# Side-chain replacements in a minibinder against a Vibrio DUF2623 family protein

The target was a DUF2623 family protein from Vibrio: MDDAQFELGKKDGYSAGTLVSGLAMSEKPQSYAVGYIAGYASYVASMEHGIKRAAYESGKLAFRYRVPRDIIKAIVLDDILKTTDNATYEWFENGVEAELEDFDKD

The starting design was a minibinder of 91 residues: MSYRRARRRFVRAIKKIIEEDPEASEEVDDSLSQLFILRFKARKGEATFEELKEALEKIKEKFKDSENELIQELLEEAEILIEAAEEEASQ

Co-folded model of the target and the binder:
Amino acid sequence: MDDAQFELGKKDGYSAGTLVSGLAMSEKPQSYAVGYIAGYASYVASMEHGIKRAAYESGKLAFRYRVPRDIIKAIVLDDILKTTDNATYEWFENGVEAELEDFDKD
Amino acid sequence: MSYRRARRRFVRAIKKIIEEDPEASEEVDDSLSQLFILRFKARKGEATFEELKEALEKIKEKFKDSENELIQELLEEAEILIEAAEEEASQ
Repeated sequence: MDDAQFELGKKDGYSAGTLVSGLAMSEKPQSYAVGYIAGYASYVASMEHGIKRAAYESGKLAFRYRVPRDIIKAIVLDDILKTTDNATYEWFENGVEAELEDFDKD
Repeated sequence: MSYRRARRRFVRAIKKIIEEDPEASEEVDDSLSQLFILRFKARKGEATFEELKEALEKIKEKFKDSENELIQELLEEAEILIEAAEEEASQ
């Protein structure tokens, strides 16, 4: 993990007004993409939708940015969101599959 | 219906309620989370499909008077998914 790229991504993701496209993110190091998801998830978790919505959005972005799911589960769900609720992992998977559905509708 | 198809339909219903009626999504979130915990246990053999069906029936009773079509559709898709999961496991 490149810590500098992770922290830059996290700053950008937390303050994102419009989420970066999968294509634009493909030009970034994976550490930046992981940080971006972590930052955005932290922002969503701070809002009224909370941890469940943050997990769902993390799953969508893991698919969109082609980041391995295990990395996002460990760094975002387990470490940053500190989830101990198995339901949160299912919300994550729901997000992955929801983004897959959007991708397939083209 | 196959489990894979039922799963895709269920996810589609979740996505739809989150996007089209976030307030309704929040009303059902805790009930869905309880169902997901039990489904996770059922996957591991730590709970039965009967327990999962009973949990869904309690959720349907909680929302029986709701006029929100997205909630009712989501609960119907959840029922179809549980039935498909049970059928697959019996193979």

The site was largely helical. It comprised the target's aromatic Y56 and W91, the small A87 and A98, the basic K52 and R53, and an acidic stretch including E90, E97, E101 and D102. The binder's first helix lay mainly against the acidic stretch, and its second against K52 and the region from N86 to W91. All structures were predicted, and every effect on binding was assessed from the modelled interfaces rather than measured.

## S to E at position 33

The binder's S33, in the second helix, formed a hydrogen bond with the target's W91. Computed binding went down with glutamate in its place. E33 lay against the target's K52 and A87 and formed a salt bridge with K52, but the hydrogen bond disappeared, as did the contact of binder I37 with A87. The new charge pair apparently did not repay these losses.

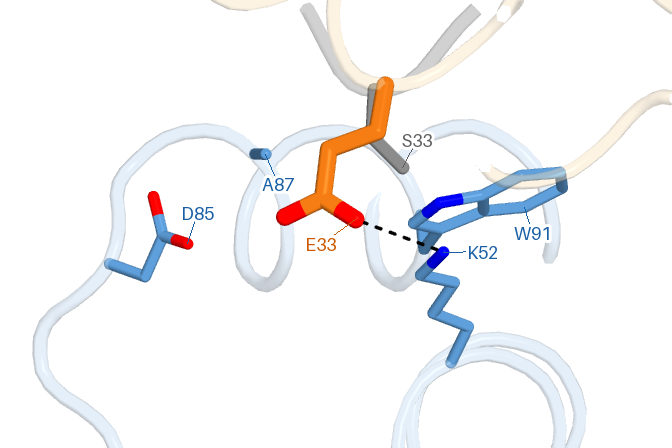
S to E at position 33, with the old side chain in gray, the new one in orange and target residues K52, D85, A87 and W91 in blue. Throughout, dashed lines are the polar contacts of just the one model drawn; the text counts only contacts that most of the models share.

## R to S at position 8, I to L at 18 and D to Q at 30

In the binder's first helix, R8 paired with the target's E101 and D104, and I18 rested on R53 and Y56. In the second, D30 paired with K52. Predicted affinity fell sharply, and the mutant could not be placed reliably on the target. Lost charges or altered packing could have been responsible.

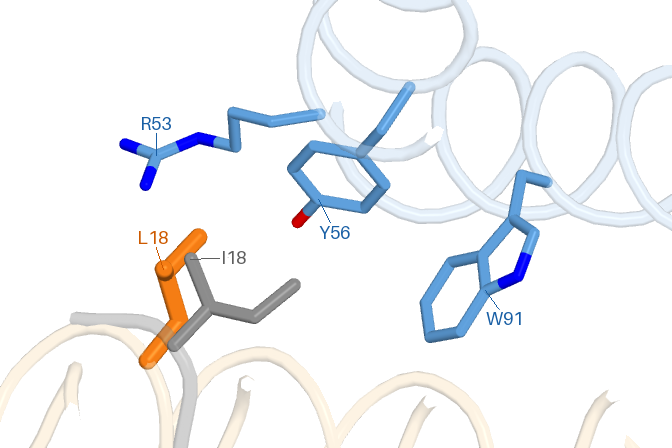
I to L at position 18, superimposed on the earlier pose, with target R53, Y56 and W91.

## K to N at position 15, I to V at 37 and R to Y at 43

K15, in the binder's first helix, touched the target's A98 and formed a salt bridge with D102. In the second helix, I37 met target A87, and R43 paired with E90. This mutant ranked far lower than the start and had no dependable binding mode. Removing positive charges opposite an acidic surface was a plausible cause.

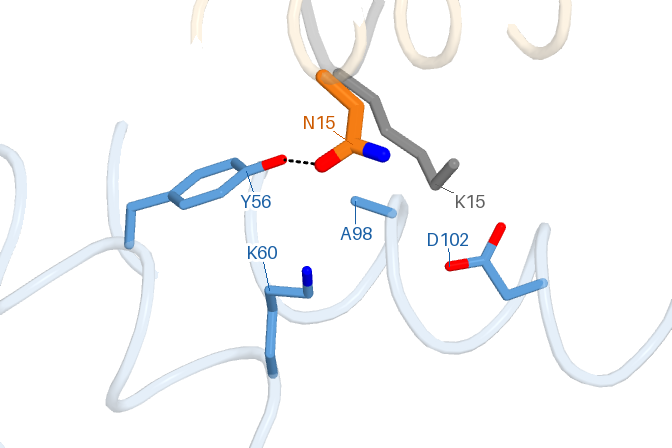
K to N at position 15, with target Y56, K60, A98 and D102.

## I to A at position 18

Here the binder's I18, which lay against the target's R53 and Y56, was replaced alone. Alanine was predicted to impair binding severely. No convincing complex emerged, suggesting that a methyl group could not fill the space against the tyrosine ring and the arginine side chain.

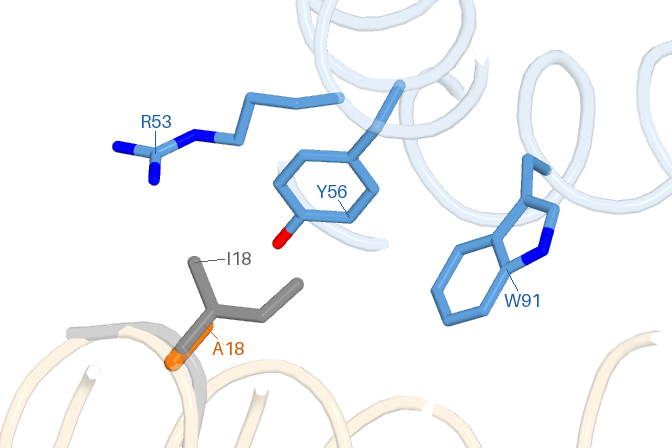
I to A at position 18, beside target R53, Y56 and W91.

## F to H at position 36

F36, in the binder's second helix, sat against the target's A87, E90 and W91. With histidine, predicted affinity fell. H36 still touched E90 and W91 and gained a hydrogen bond to N94, but no longer reached A87. Although binder E19 also lost its unfavorable approach to target D102, the larger, nonpolar ring seemed to be worth more than these gains.

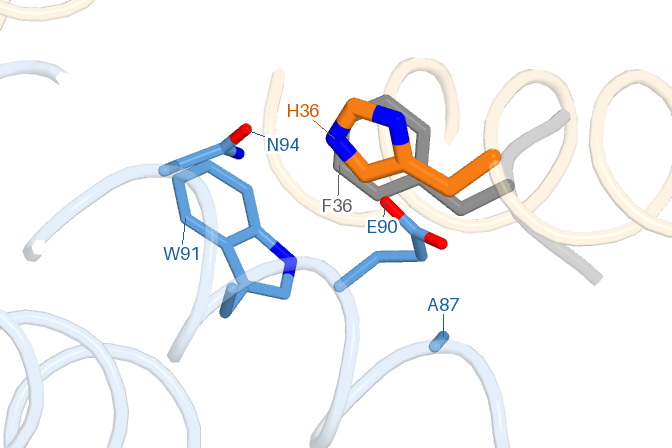
F to H at position 36, with target A87, E90, W91 and N94.

## K to R at position 15, I to L at 18 and F to R at 40

The binder's K15 contacted the target's A98 and D102, I18 contacted R53 and Y56, and F40, in the second helix, leaned on N86. Computed binding went down steeply, leaving the binder's position uncertain. Both mutants carrying L18 had thus fared badly, hinting that isoleucine's shape mattered, although neither isolated that replacement.

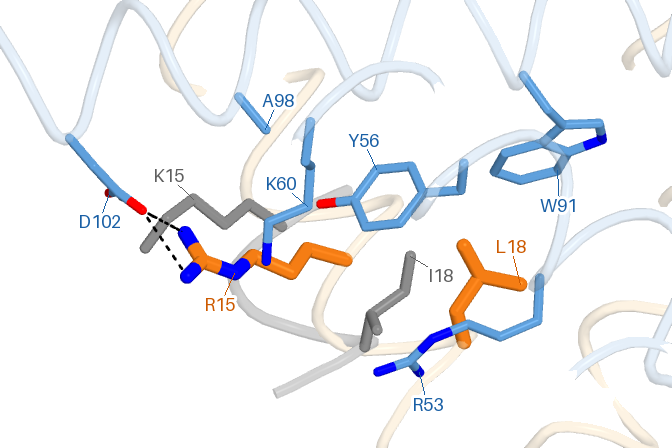
K to R at position 15 and I to L at 18, with target R53, Y56, A98 and D102.

## R to N at position 12, D to L at 29 and F to T at 40

R12, in the binder's first helix, formed a salt bridge with the target's E101. In the second, D29 lay against target K52 and W91, and F40 against N86. The replacements were expected to hurt greatly, and no trustworthy arrangement was found. Losing a carboxylate near the target's basic residues may have contributed. The start remained the best design so far.

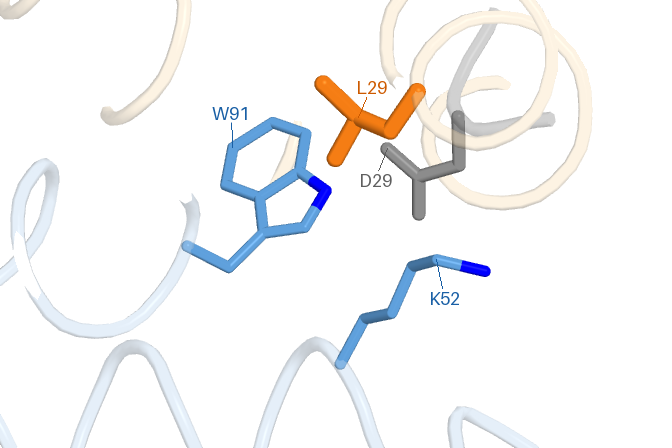
D to L at position 29, beside target K52 and W91.

## E to Y at position 26

E26, in the binder's second helix, had no consistent contact with the target. Predicted affinity rose with tyrosine. Y26 settled against the target's loop residue H49 and helical R53, while binder R8 lost its salt bridge with E101. The ring probably extended the interface, since aromatic faces pack well against histidine and arginine. This mutant became the best design so far.

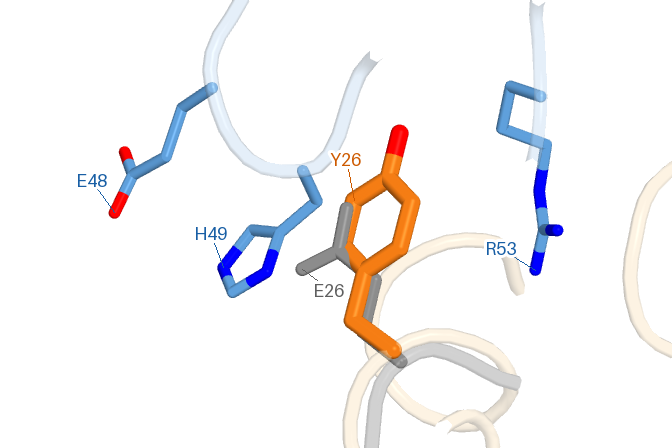
E to Y at position 26, with target E48, H49 and R53.

## R to H at position 12, I to Q at 37 and F to H at 40

In the Y26 design, the binder's R12 paired with the target's E101, I37 touched A87, and F40 touched N86. Computed binding went up. H12 and H40 both packed against their respective partners, E101 and N86, and hydrogen-bonded to them, whereas Q37 only grazed D85, N86 and A87. A polar ring may have suited these polar partners, but no single replacement could be credited. All three were carried forward with Y26.

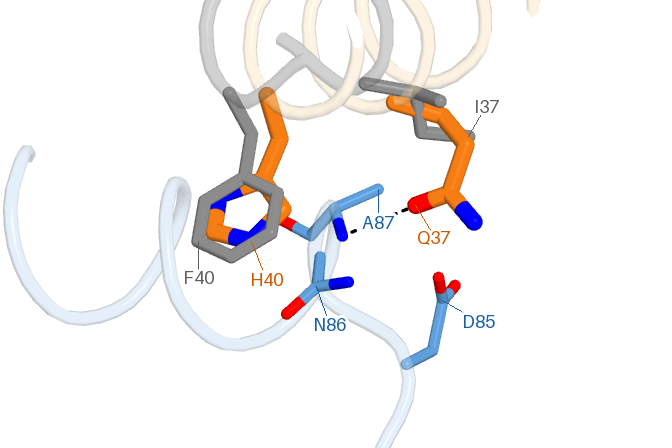
I to Q at position 37 and F to H at 40, with target D85, N86 and A87.

## D to E at position 29, L to E at 32 and F to L at 36

All three binder residues touched the target's W91 from the second helix. D29 also met K52 and by now formed a salt bridge with R53, while F36 also met A87 and E90. The mutant ranked far lower than the best design so far, with no reliable placement. A new charge and a smaller hydrophobic side chain beside W91 probably disrupted the packing there.

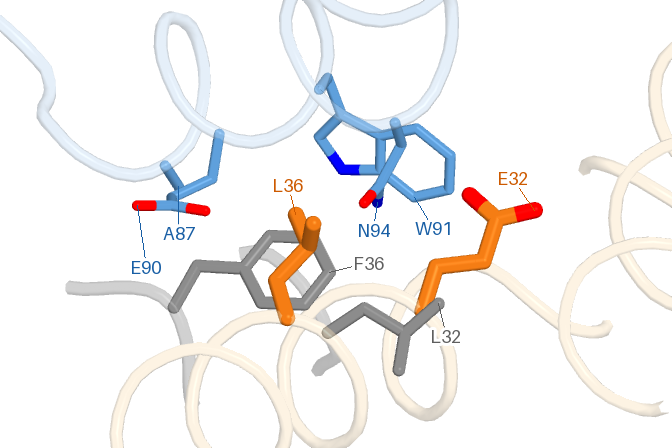
F to L at position 36 and L to E at 32, with target A87, E90, W91 and N94.

## S to G at position 25, Y to D at 26 and F to D at 36

In the binder's second helix, S25 hydrogen-bonded to the target's R53, Y26 lay against H49 and R53, and F36 covered A87, E90 and W91. Predicted affinity fell heavily, and the complex was too uncertain to interpret. Exchanging aromatic rings for short acids likely removed packing surface, and glycine may have loosened the helix.

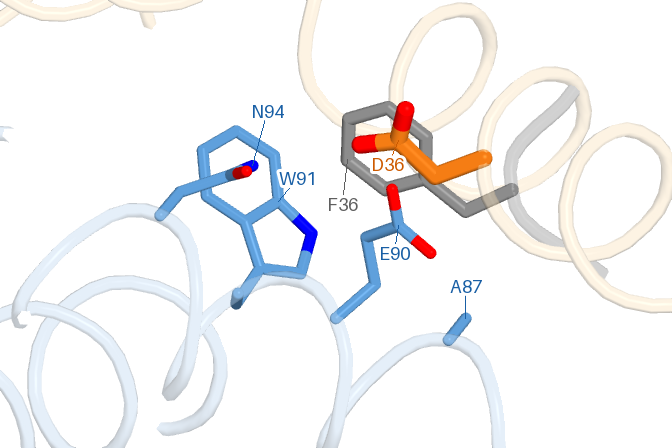
F to D at position 36, overlaid on the earlier pose, with target A87, E90, W91 and N94.

## K to I at position 15

In the best design so far, the binder's K15 lay against the target's A98 and formed salt bridges with E101 and D102. Isoleucine alone was predicted to impair binding greatly. No clear binding mode remained, plausibly because a hydrocarbon side chain could not replace lysine's attraction to the carboxylates.

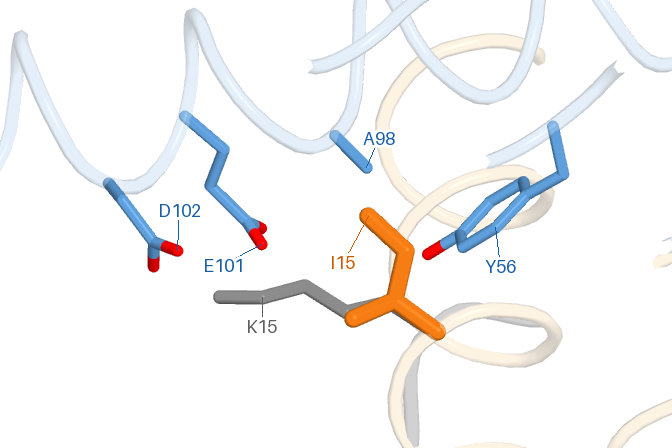
K to I at position 15, superimposed on the earlier pose, with target Y56, A98, E101 and D102.

## D to N at position 29

The binder's D29 touched the target's K52 and W91 and paired with R53. With asparagine, computed binding went down sharply. The binder shifted, leaving N29 in only glancing contact with target F63, V67 and R69. Binder I18 and S25 lost their contacts with R53, and Y26 left H49. Because asparagine is nearly the size of aspartate, the negative charge appeared to help hold the binder in register.

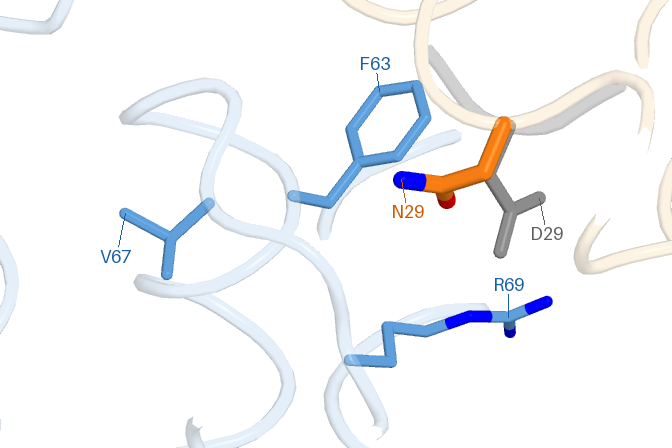
D to N at position 29, with the old binder overlaid on the new pose, near target F63, V67 and R69.

## K to L at position 15, D to K at 29 and L to F at 32

The binder's K15 engaged the target's A98, E101 and D102, D29 engaged K52, R53 and W91, and L32 rested on W91. This mutant ranked far lower and could not be positioned with confidence. Removing the charge at 15 or reversing it at 29 might have sufficed, so the effect of F32 remained unknown.

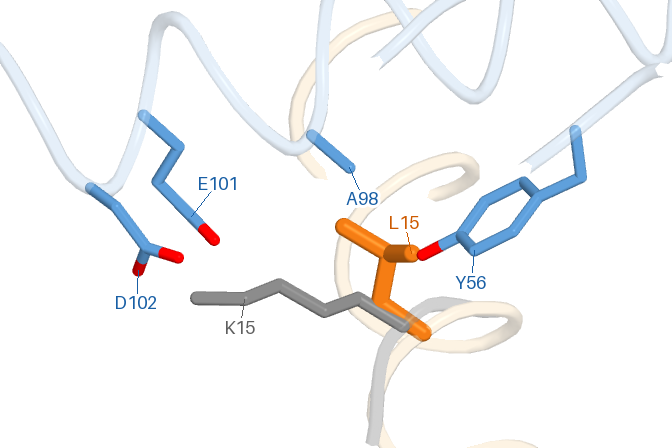
K to L at position 15 in the triple mutant, overlaid on the earlier pose, with target Y56, A98, E101 and D102.

## K to L at position 15

Leucine was next placed alone at the binder's K15, the partner of target A98, E101 and D102. It was expected to hurt severely, and no dependable complex was obtained. Leucine is well suited to helices, so its sharing isoleucine's fate pointed to the lost charge or reach rather than to helix stability.

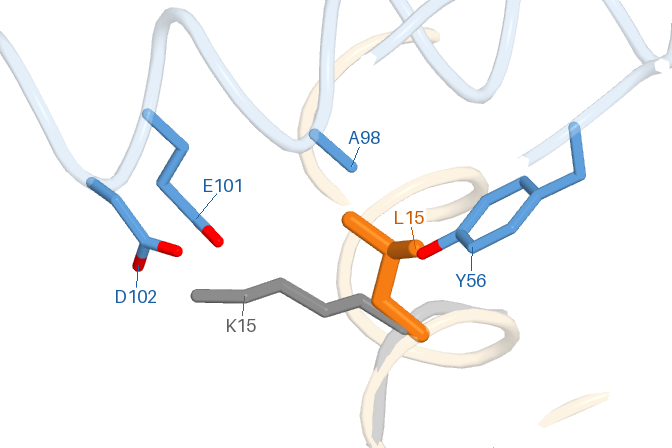
K to L at position 15 alone, superimposed on the earlier pose, with target Y56, A98, E101 and D102.

## Y to D at position 26

The binder's Y26 lay against the target's H49 and R53. Predicted affinity fell with aspartate. D26 kept the contact with H49 but, despite its opposite charge, did not engage R53. As the original glutamate had also ranked below tyrosine, this position seemed to reward a broad ring over an acid.

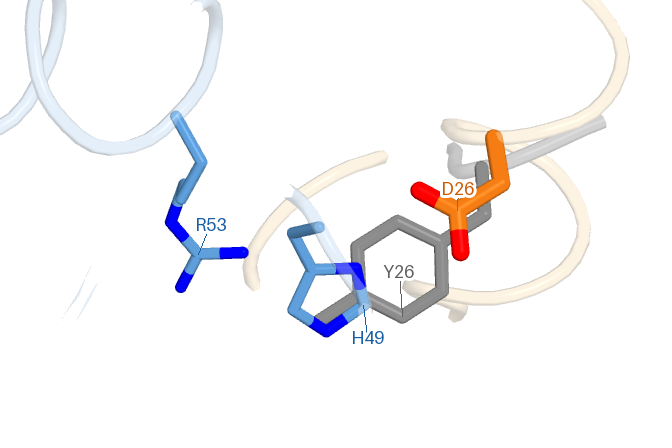
Y to D at position 26, beside target H49 and R53.

## I to V at position 18, D to R at 30 and F to L at 36

The binder's I18 touched the target's R53 and Y56, D30 paired with K52, and F36 met A87, E90 and W91. Computed binding went down by a wide margin. V18 retained only Y56, R30 found no stable partner, and L36 kept E90 and W91 but lost A87. Binder I14 gained contact with W91, but R7 lost its salt bridge with E90, Y26 its packing against R53, and D29 its contact with K52. Smaller hydrophobic residues and a positive charge near K52 probably combined to loosen the interface.

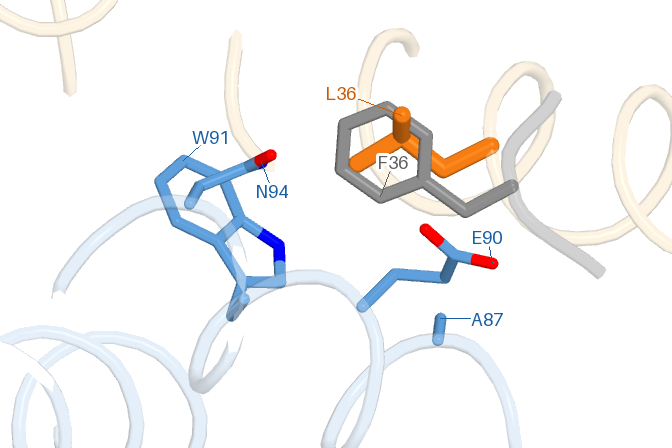
F to L at position 36, with target A87, E90, W91 and N94.

## The design with Y26, H12, Q37 and H40

The best design overall combined E to Y at position 26 with R to H at 12, I to Q at 37 and F to H at 40. It ranked far higher than the start, and its interface was predicted with confidence.

Its sequence was: MSYRRARRRFVHAIKKIIEEDPEASYEVDDSLSQLFQLRHKARKGEATFEELKEALEKIKEKFKDSENELIQELLEEAEILIEAAEEEASQ

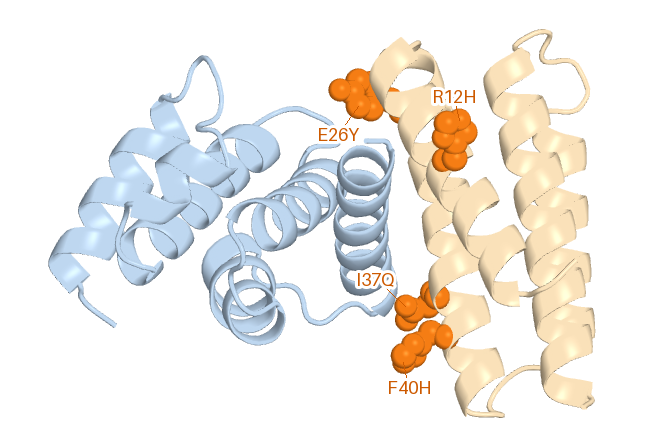
The whole final complex, with the target in pale blue, the binder in pale orange and side chains that differ from the start as orange spheres.

Along the binder's first helix, the predictions favored positive and hydrogen-bonding groups facing the target's acids. K15 paired with E101 and D102, and single replacements supported its importance. R7 paired with E90 and E97 and hydrogen-bonded to N94, while V11 lay against E97 and A98, although neither was varied. Position 18 favored the bulk of isoleucine against target R53 and Y56.

Along the second helix, the predictions favored an aromatic ring at 26 against target H49 and R53, and aspartate at 29 to pair with R53, with binder S25 and D30 adding polar contacts to R53 and K52 respectively. Target W91 was best accommodated by nonpolar L32 and F36 and the small, hydrogen-bonding S33. Histidines at 12 and 40 were favored only as part of a set with Q37.

The replacements to avoid, by these predictions, were aliphatic residues at 15, truncation to alanine at 18, an acid at 26, loss of charge at 29, glutamate at 33 and histidine at 36. The last two each gained a salt bridge or hydrogen bond yet ranked lower, suggesting that this target favored preserving the fit around W91 over adding polar contacts there.